# Designing a minibinder against uS7c

The starting design is an 82-residue minibinder that lays two helices against uS7c, a small ribosomal subunit protein from Bryopsidales. All structures and changes in binding described here come from computation, and none has been measured in the lab.

Target: MSRRKLKKNTSLLSDPIYQSYLIQLLTNHILKKGKKTLAYKIVQKMLHFIDTKTNKQEDPVDIFNKAINNLRPSFEIKTKRIGGAVYKMPIEINYYRSLTLAVQFLLNATYLKTGKLFYVKLATEILEASQNTGAAIRKKDEIHKIAESNVKLKKKKIN

Starting design: DDDELDEFLDEMLEAAAEVFRKKIKKLGDDADDDELDELRKEMFAIAHKAFDLIEEAEERGNREEMKKAMAEFKKQLEAMLQ

Predicted structure:
């Protein structure tokens, strides 16, 4: 194979047209409208940081996809007010809603971090979530705990 | 050059994150995920508009306009805490 190995050295990190559905979803949640150049710059810096942190041993897009899949909840909590009382009710959600919430959990955890550059904090949360750890994963786990508690309560009431 | 613009961008994003953290502390458990997502999007839209002004000022070499746009951005963010 007489190949120049330069063909792929920048394909994921420097090429804004290399897109996965999940990368586009993250980009759209960073910047809702207008020019997306700023959001793409943030995503590119984040992917580069992950690539450096893993010594280029794993594709940073694959790490991100794994993180999002780990973050997908099966439920979301809706708050209801009945007679002045507030109830937290779990509602089953479809696949696309679960992806949206996963991205929201990731961004929320990133905003809550202090002290570092935004793209470093985002990359750190992604790396942790890909290993099923971190603040975003704890948010997903909390929602599932609430859903489990409400199932037990409903069964008792129905009896 | 791009390093200076990157420094402004990084400062803007951290300021937005700081305001977000303060707003969440005020809201407690009452805000749902979609409301927080809309808040982040609103803050980022303000940041994006301010960054456009900063880029335009940098192209003119007008450092005072860049700093003024940053200060106005921070005022707009602080107003969201009310």
């Amino acid at each position: 194979m007489s190949r120049r190995k330069l063909k792929k050295n920048t394909s994921l990190l420097s090429d804004p047209i290399y897109q996965s559905y999940l990368i586009q979803l993250l980009t759209n949640h960073i910047l809702k409208k207008g020019k997306k150049t700023l959001a793409y710059k943030i995503v590119q810096k984040m992917l580069h940081f992950i690539d450096t942190k893993t010594n280029k041993q794993e594709d940073p897009v694959d790490i991100f996809n794994k993180a999002i899949n780990n973050l997908r909840p099966s439920f979301e909590i809706k708050t209801k007010r009945i007679g002045g009382a507030v109830y937290k009710m779990p509602i089953e959600i479809n696949y696309y809603r679960s992806l949206t919430l996963a991205v929201q959990f990731l961004l929320n955890a990133t905003y809550l971090k202090t002290g570092k550059l935004f793209y470093v904090k985002l990359a750190t949360e992604i790396l942790e979530a890909s290993q099923n750890t971190g603040a975003a994963i704890r948010k997903k786990d909390e929602i599932h705990k609430i859903a489990e508690s409400n199932v037990k309560l409903k069964k008792k009431k129905i009896n | 050059d791009d390093d200076e613009l990157d420094e402004f961008l990084d400062e803007m994003l951290e300021a937005a994150a700081e305001v977000f953290r303060k707003k969440i502390k005020k809201l407690g458990d009452d805000a749902d995920d979609d409301e927080l997502d809309e808040l982040r999007k609103e803050m980022f839209a303000i940041a994006h508009k301010a960054f456009d002004l900063i880029e335009e000022a940098e192209e003119r070499g007008n450092r005072e306009e860049m700093k003024k746009a940053m200060a106005e951005f921070k005022k707009q963010l602080e107003a969201m805490l009310q």

Binder helix 1 runs from target K41 and K45 toward Y111 and L112. Helix 2 lies alongside, with acidic residues near target R97 and K32 and aromatic ones near L38. Each variant is made from the best design so far and compared with it.

## Along target Q104 to L112

Gain, loss or no change from R40M?

Prediction: Loss. Binder R40, in helix 2, lies against target L107, N108 and Y111 and hydrogen-bonds to N108. With methionine, the binder cannot be placed reliably. A long nonpolar chain without arginine's polar tip seems insufficient.

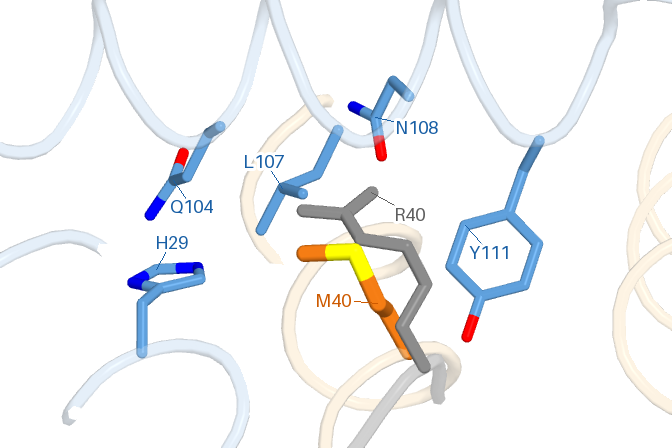
R40M near target L107, N108 and Y111, with the old side chain gray, the new one orange and target residues blue. The close-ups each come from a single predicted structure, whose polar contacts are dashed; some don't hold up in repeat predictions, and the text doesn't count them.

Would A16M hurt how this binder sticks to the target?

Prediction: No, likely no real effect. Both alanine and methionine only graze target Y111 from helix 1, so the extra length apparently finds little to hold. Binder A16 stays.

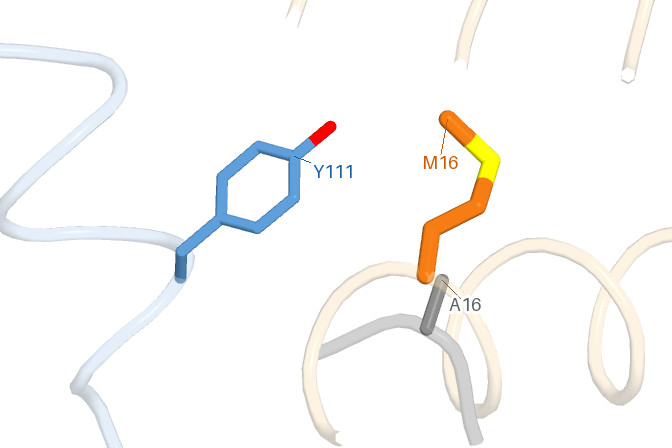
A16M beside target Y111.

What is the call on A17M: keep, cut or indifferent?

Prediction: Cut; binding worsens sharply. Binder A17 sits directly against target Y111, and methionine leaves the docking uncertain. There is probably room for only a small side chain.

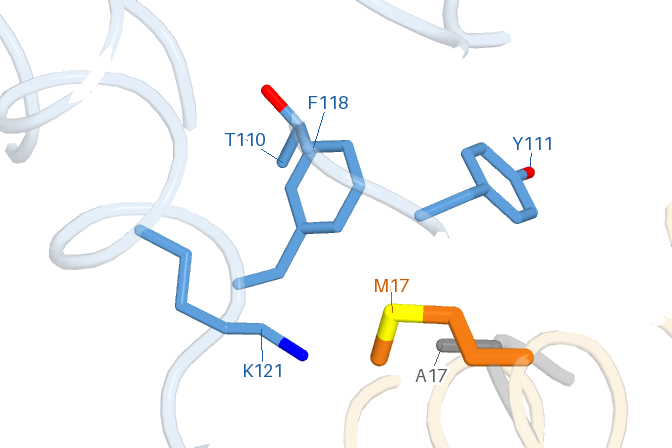
A17M with target T110, Y111, F118 and K121.

Does F20W impair binding?

Prediction: Yes, severely. Binder F20, in helix 1, rests against target N108, Y111 and L112. Tryptophan yields no dependable complex, perhaps because its larger ring does not fit.

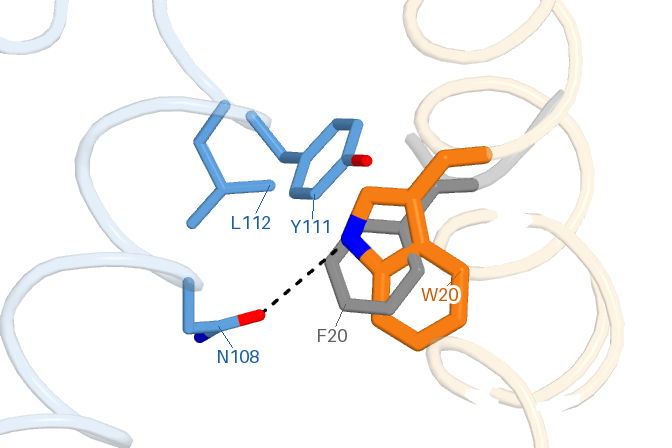
F20W with target N108, Y111 and L112.

Gain, loss or no change from R40E?

Prediction: A large loss. Glutamate replaces the binder arginine that spans target L107, N108 and Y111, and no clear binding mode emerges. It is shorter and oppositely charged; together with R40M, this suggests the site needs both arginine's reach and its hydrogen-bond donors.

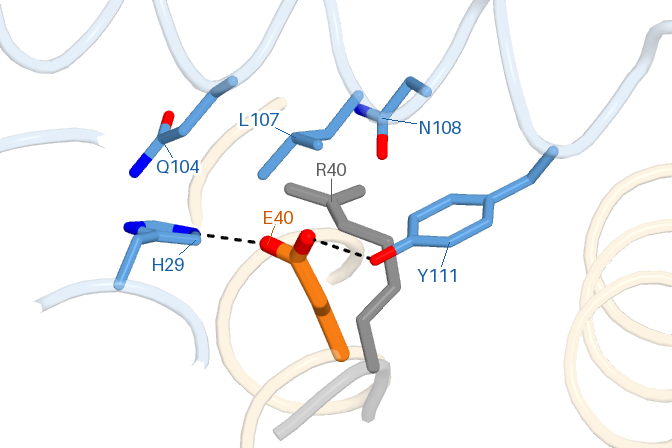
R40E with target Q104, L107, N108 and Y111.

Would D37M hurt binding?

Prediction: Yes, badly. Binder D37, in helix 2, hydrogen-bonds to target H29 and touches Q104. With methionine the placement becomes doubtful, plausibly because a longer, nonpolar side chain suits this polar spot poorly.

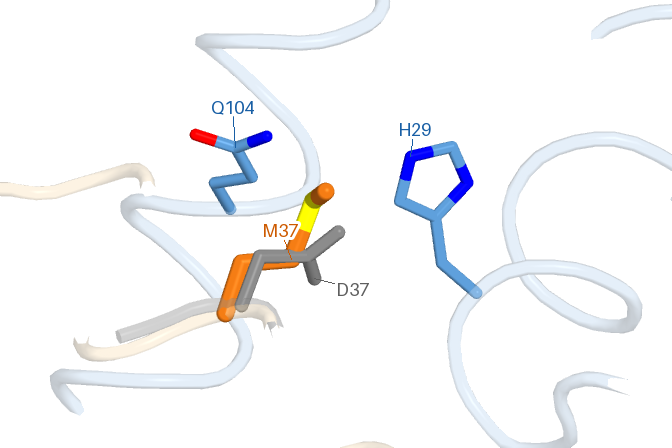
D37M near target H29 and Q104.

Keep, cut or indifferent on F20L?

Prediction: Cut; binding is much worse. Leucine stays hydrophobic but gives up the ring that meets target N108, Y111 and L112, and the binder finds no convincing position. Since tryptophan also fares poorly, phenylalanine's particular size and shape appear to matter.

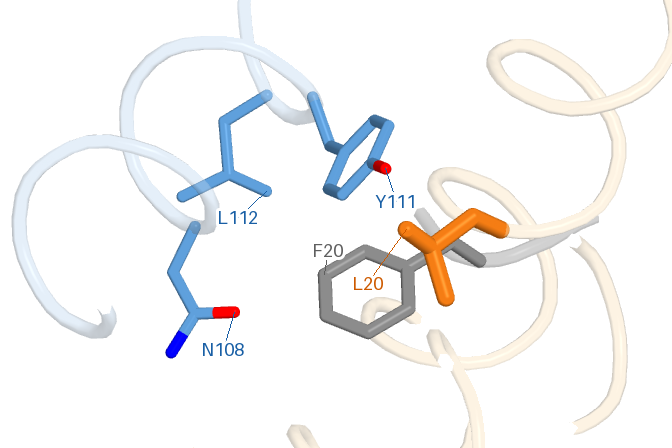
F20L with target N108, Y111 and L112.

Does R21P impair binding?

Prediction: Yes. Binder R21 hydrogen-bonds to the backbone of target Y111 and K113 and leans on L112 and T114, despite the nearby positive charge of K121. Proline makes no lasting contact, the binder shifts, and its E14 loses a salt bridge to target K121. Proline may also distort helix 1.

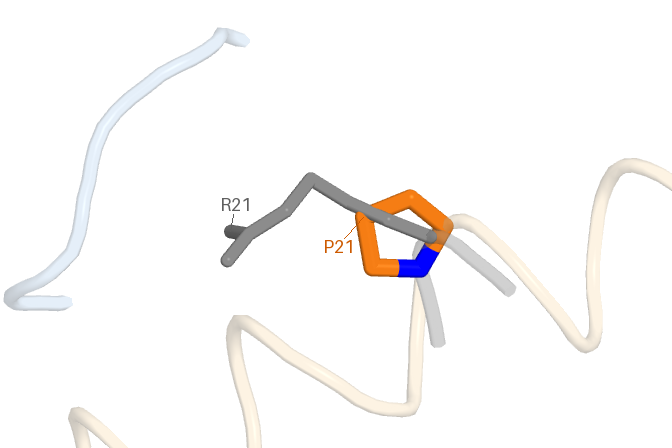
R21P, with the old binder laid onto the new pose and no target residue close enough to draw.

## The face of helix 2

Gain, loss or no change from D37E?

Prediction: Loss. Glutamate still touches target Q104 but lacks aspartate's hydrogen bond to H29, and binder D34 loses its bond to Q104. The charge is the same, so the added length is the likely problem.

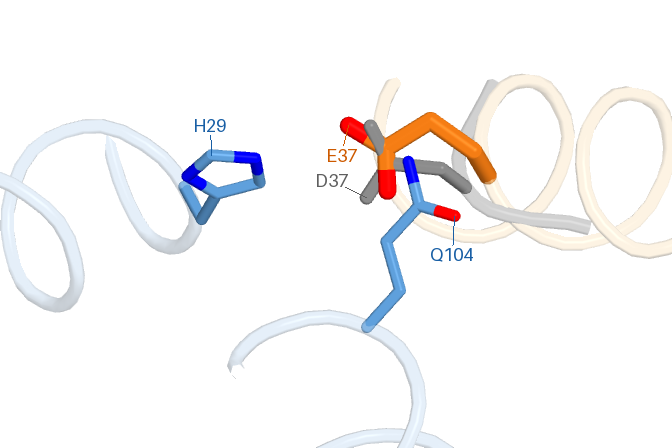
D37E near target H29 and Q104.

Would F44A hurt binding?

Prediction: Yes, greatly. Binder F44 fills a hydrophobic patch formed by target I30, L31, L38 and I42. Alanine gives no trustworthy arrangement, presumably because it leaves that patch unfilled.

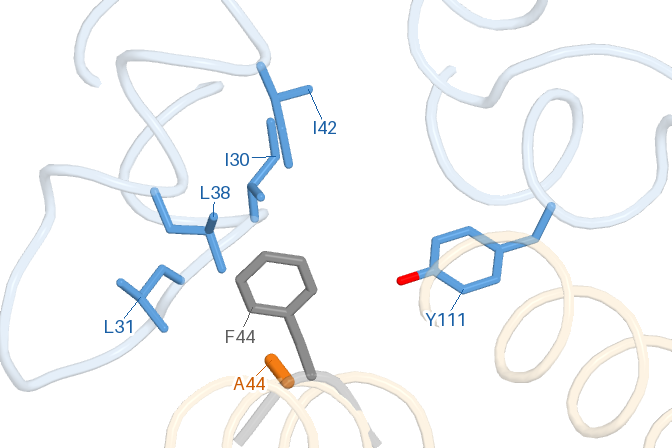
F44A, laid onto the earlier design's pose, with target I30, L31, L38 and I42.

What is the call on D34S: keep, cut or indifferent?

Prediction: Cut; binding worsens. Binder D34 forms a salt bridge with target R97 and a hydrogen bond with Q104. Neutral serine sustains neither, and binder D37 also lets go of target H29. The acid may help position this end of helix 2.

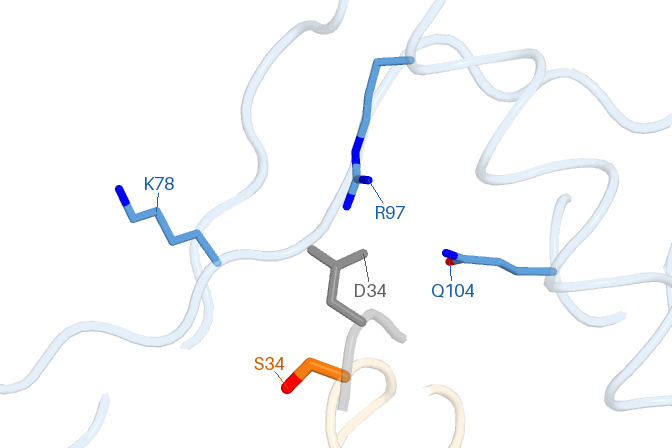
D34S with target K78, R97 and Q104.

## Around target H29 to K45

Does L9M impair binding?

Prediction: No, it improves binding. Binder L9, in helix 1, touches only target L38, whereas methionine also reaches target K41 and K45. Its flexible chain probably lies along the nonpolar stems of those lysines. L9M is carried forward.

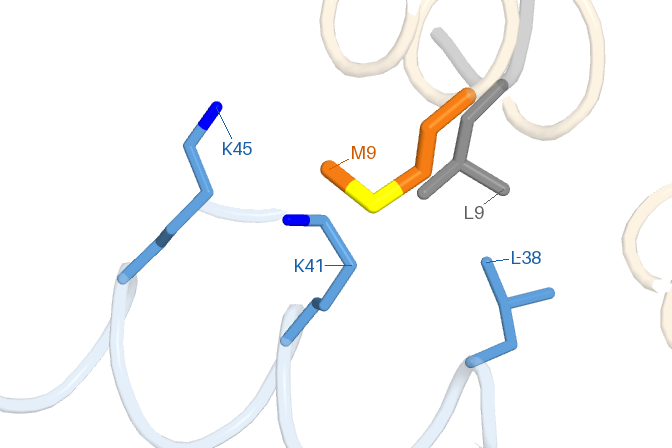
L9M with target L38, K41 and K45.

Gain, loss or no change from K41D in the binder?

Prediction: Gain. The helix 2 lysine touches target H29, while aspartate forms a salt bridge with target K32. Turning a like charge into an opposite one likely explains the benefit, which comes even though binder D34 loses its links to target R97 and Q104. K41D joins L9M in the best design so far.

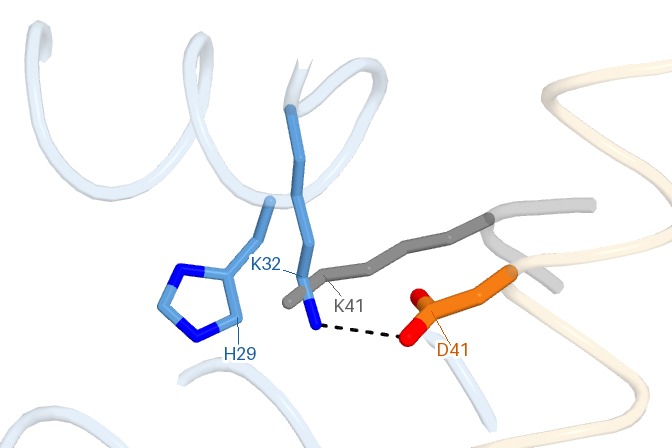
Binder K41D near target H29 and K32.

Would F44M hurt binding?

Prediction: Yes, considerably. In the best design so far, binder F44 contacts target I30, L107, Y111 and F118. Methionine retains only I30 and Y111. As with alanine, the likely shortfall is the missing bulk of the aromatic ring.

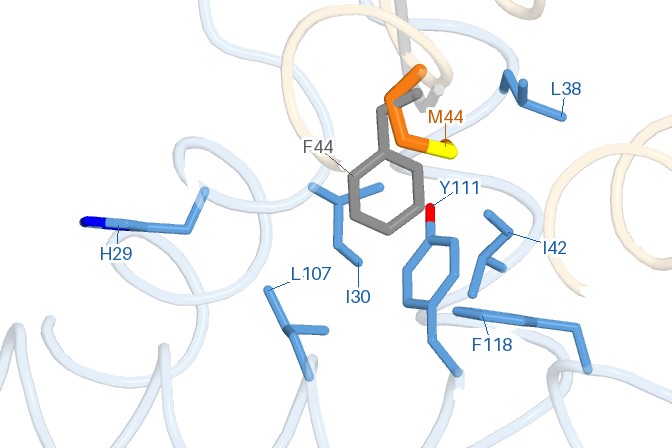
F44M with target I30, L107, Y111 and F118.

Keep, cut or indifferent on H48A?

Prediction: Keep; binding improves. Binder H48, in helix 2, touches target I30, L31, L38 and A39 and hydrogen-bonds to the A39 backbone. Alanine touches only L38, so the local contacts do not explain the gain.

The smaller residue may let the helix settle differently: binder D34 regains target R97 and Q104, and binder D37 takes over the salt bridge to target K32 from binder D41. H48A is carried forward with L9M and K41D.

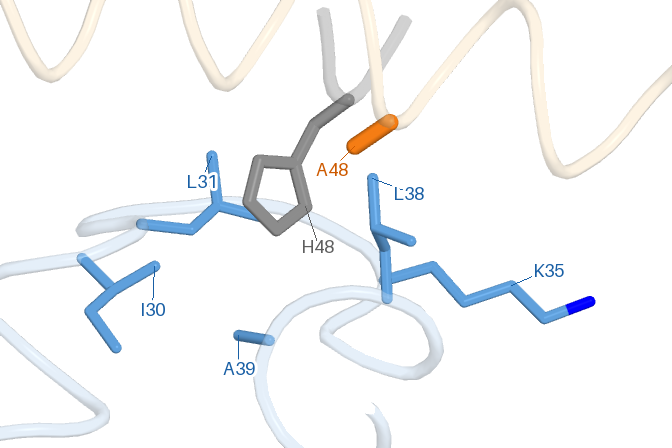
H48A with target I30, L31, L38 and A39.

Does D37E impair binding now that L9M, K41D and H48A are present?

Prediction: Yes, heavily. Glutamate keeps the salt bridge to target K32 and hydrogen-bonds to Q104, but again loses H29. Binder D34 also parts from target R97 and Q104. Every replacement tried at position 37 is longer than aspartate, which points to a need for a short side chain.

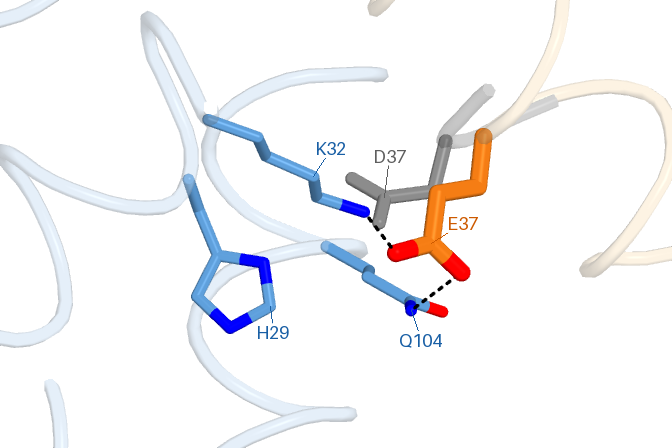
D37E with target H29, K32 and Q104.

## The whole interface

The best design overall carries L9M, K41D and H48A. It is predicted to bind far better than the starting design, with a confidently modelled interface.

Final design: DDDELDEFMDEMLEAAAEVFRKKIKKLGDDADDDELDELRDEMFAIAAKAFDLIEEAEERGNREEMKKAMAEFKKQLEAMLQ

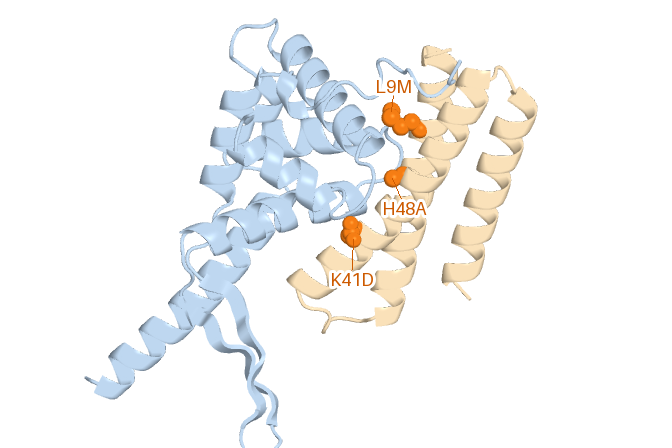
The final complex, with the target pale blue, the binder pale orange and the side chains that differ from the start as orange spheres.

The predictions favor a closely fitted hydrophobic center. Binder F44 covers target I30, L31, L38 and I42, and binder F20 meets target Y111; both positions prefer phenylalanine to the alternatives tried. Methionine at binder position 9 extends the packing to target K41 and K45. Alanine suits positions 17 and 48, while position 16 tolerates methionine without benefit.

Around that center, the predictions favor arginine at binder positions 21 and 40, bonding to the target backbone near Y111 and, from position 40, to N108. They also favor aspartate at position 34 for target R97 and Q104, at 37 for target H29 and K32, and at 41 beside target K32.

The binder changes to avoid, by these predictions, are removing either arginine, resizing either of those phenylalanines, adding bulk at position 17, lengthening the side chain at 37, removing the acid at 34 and returning to lysine at 41.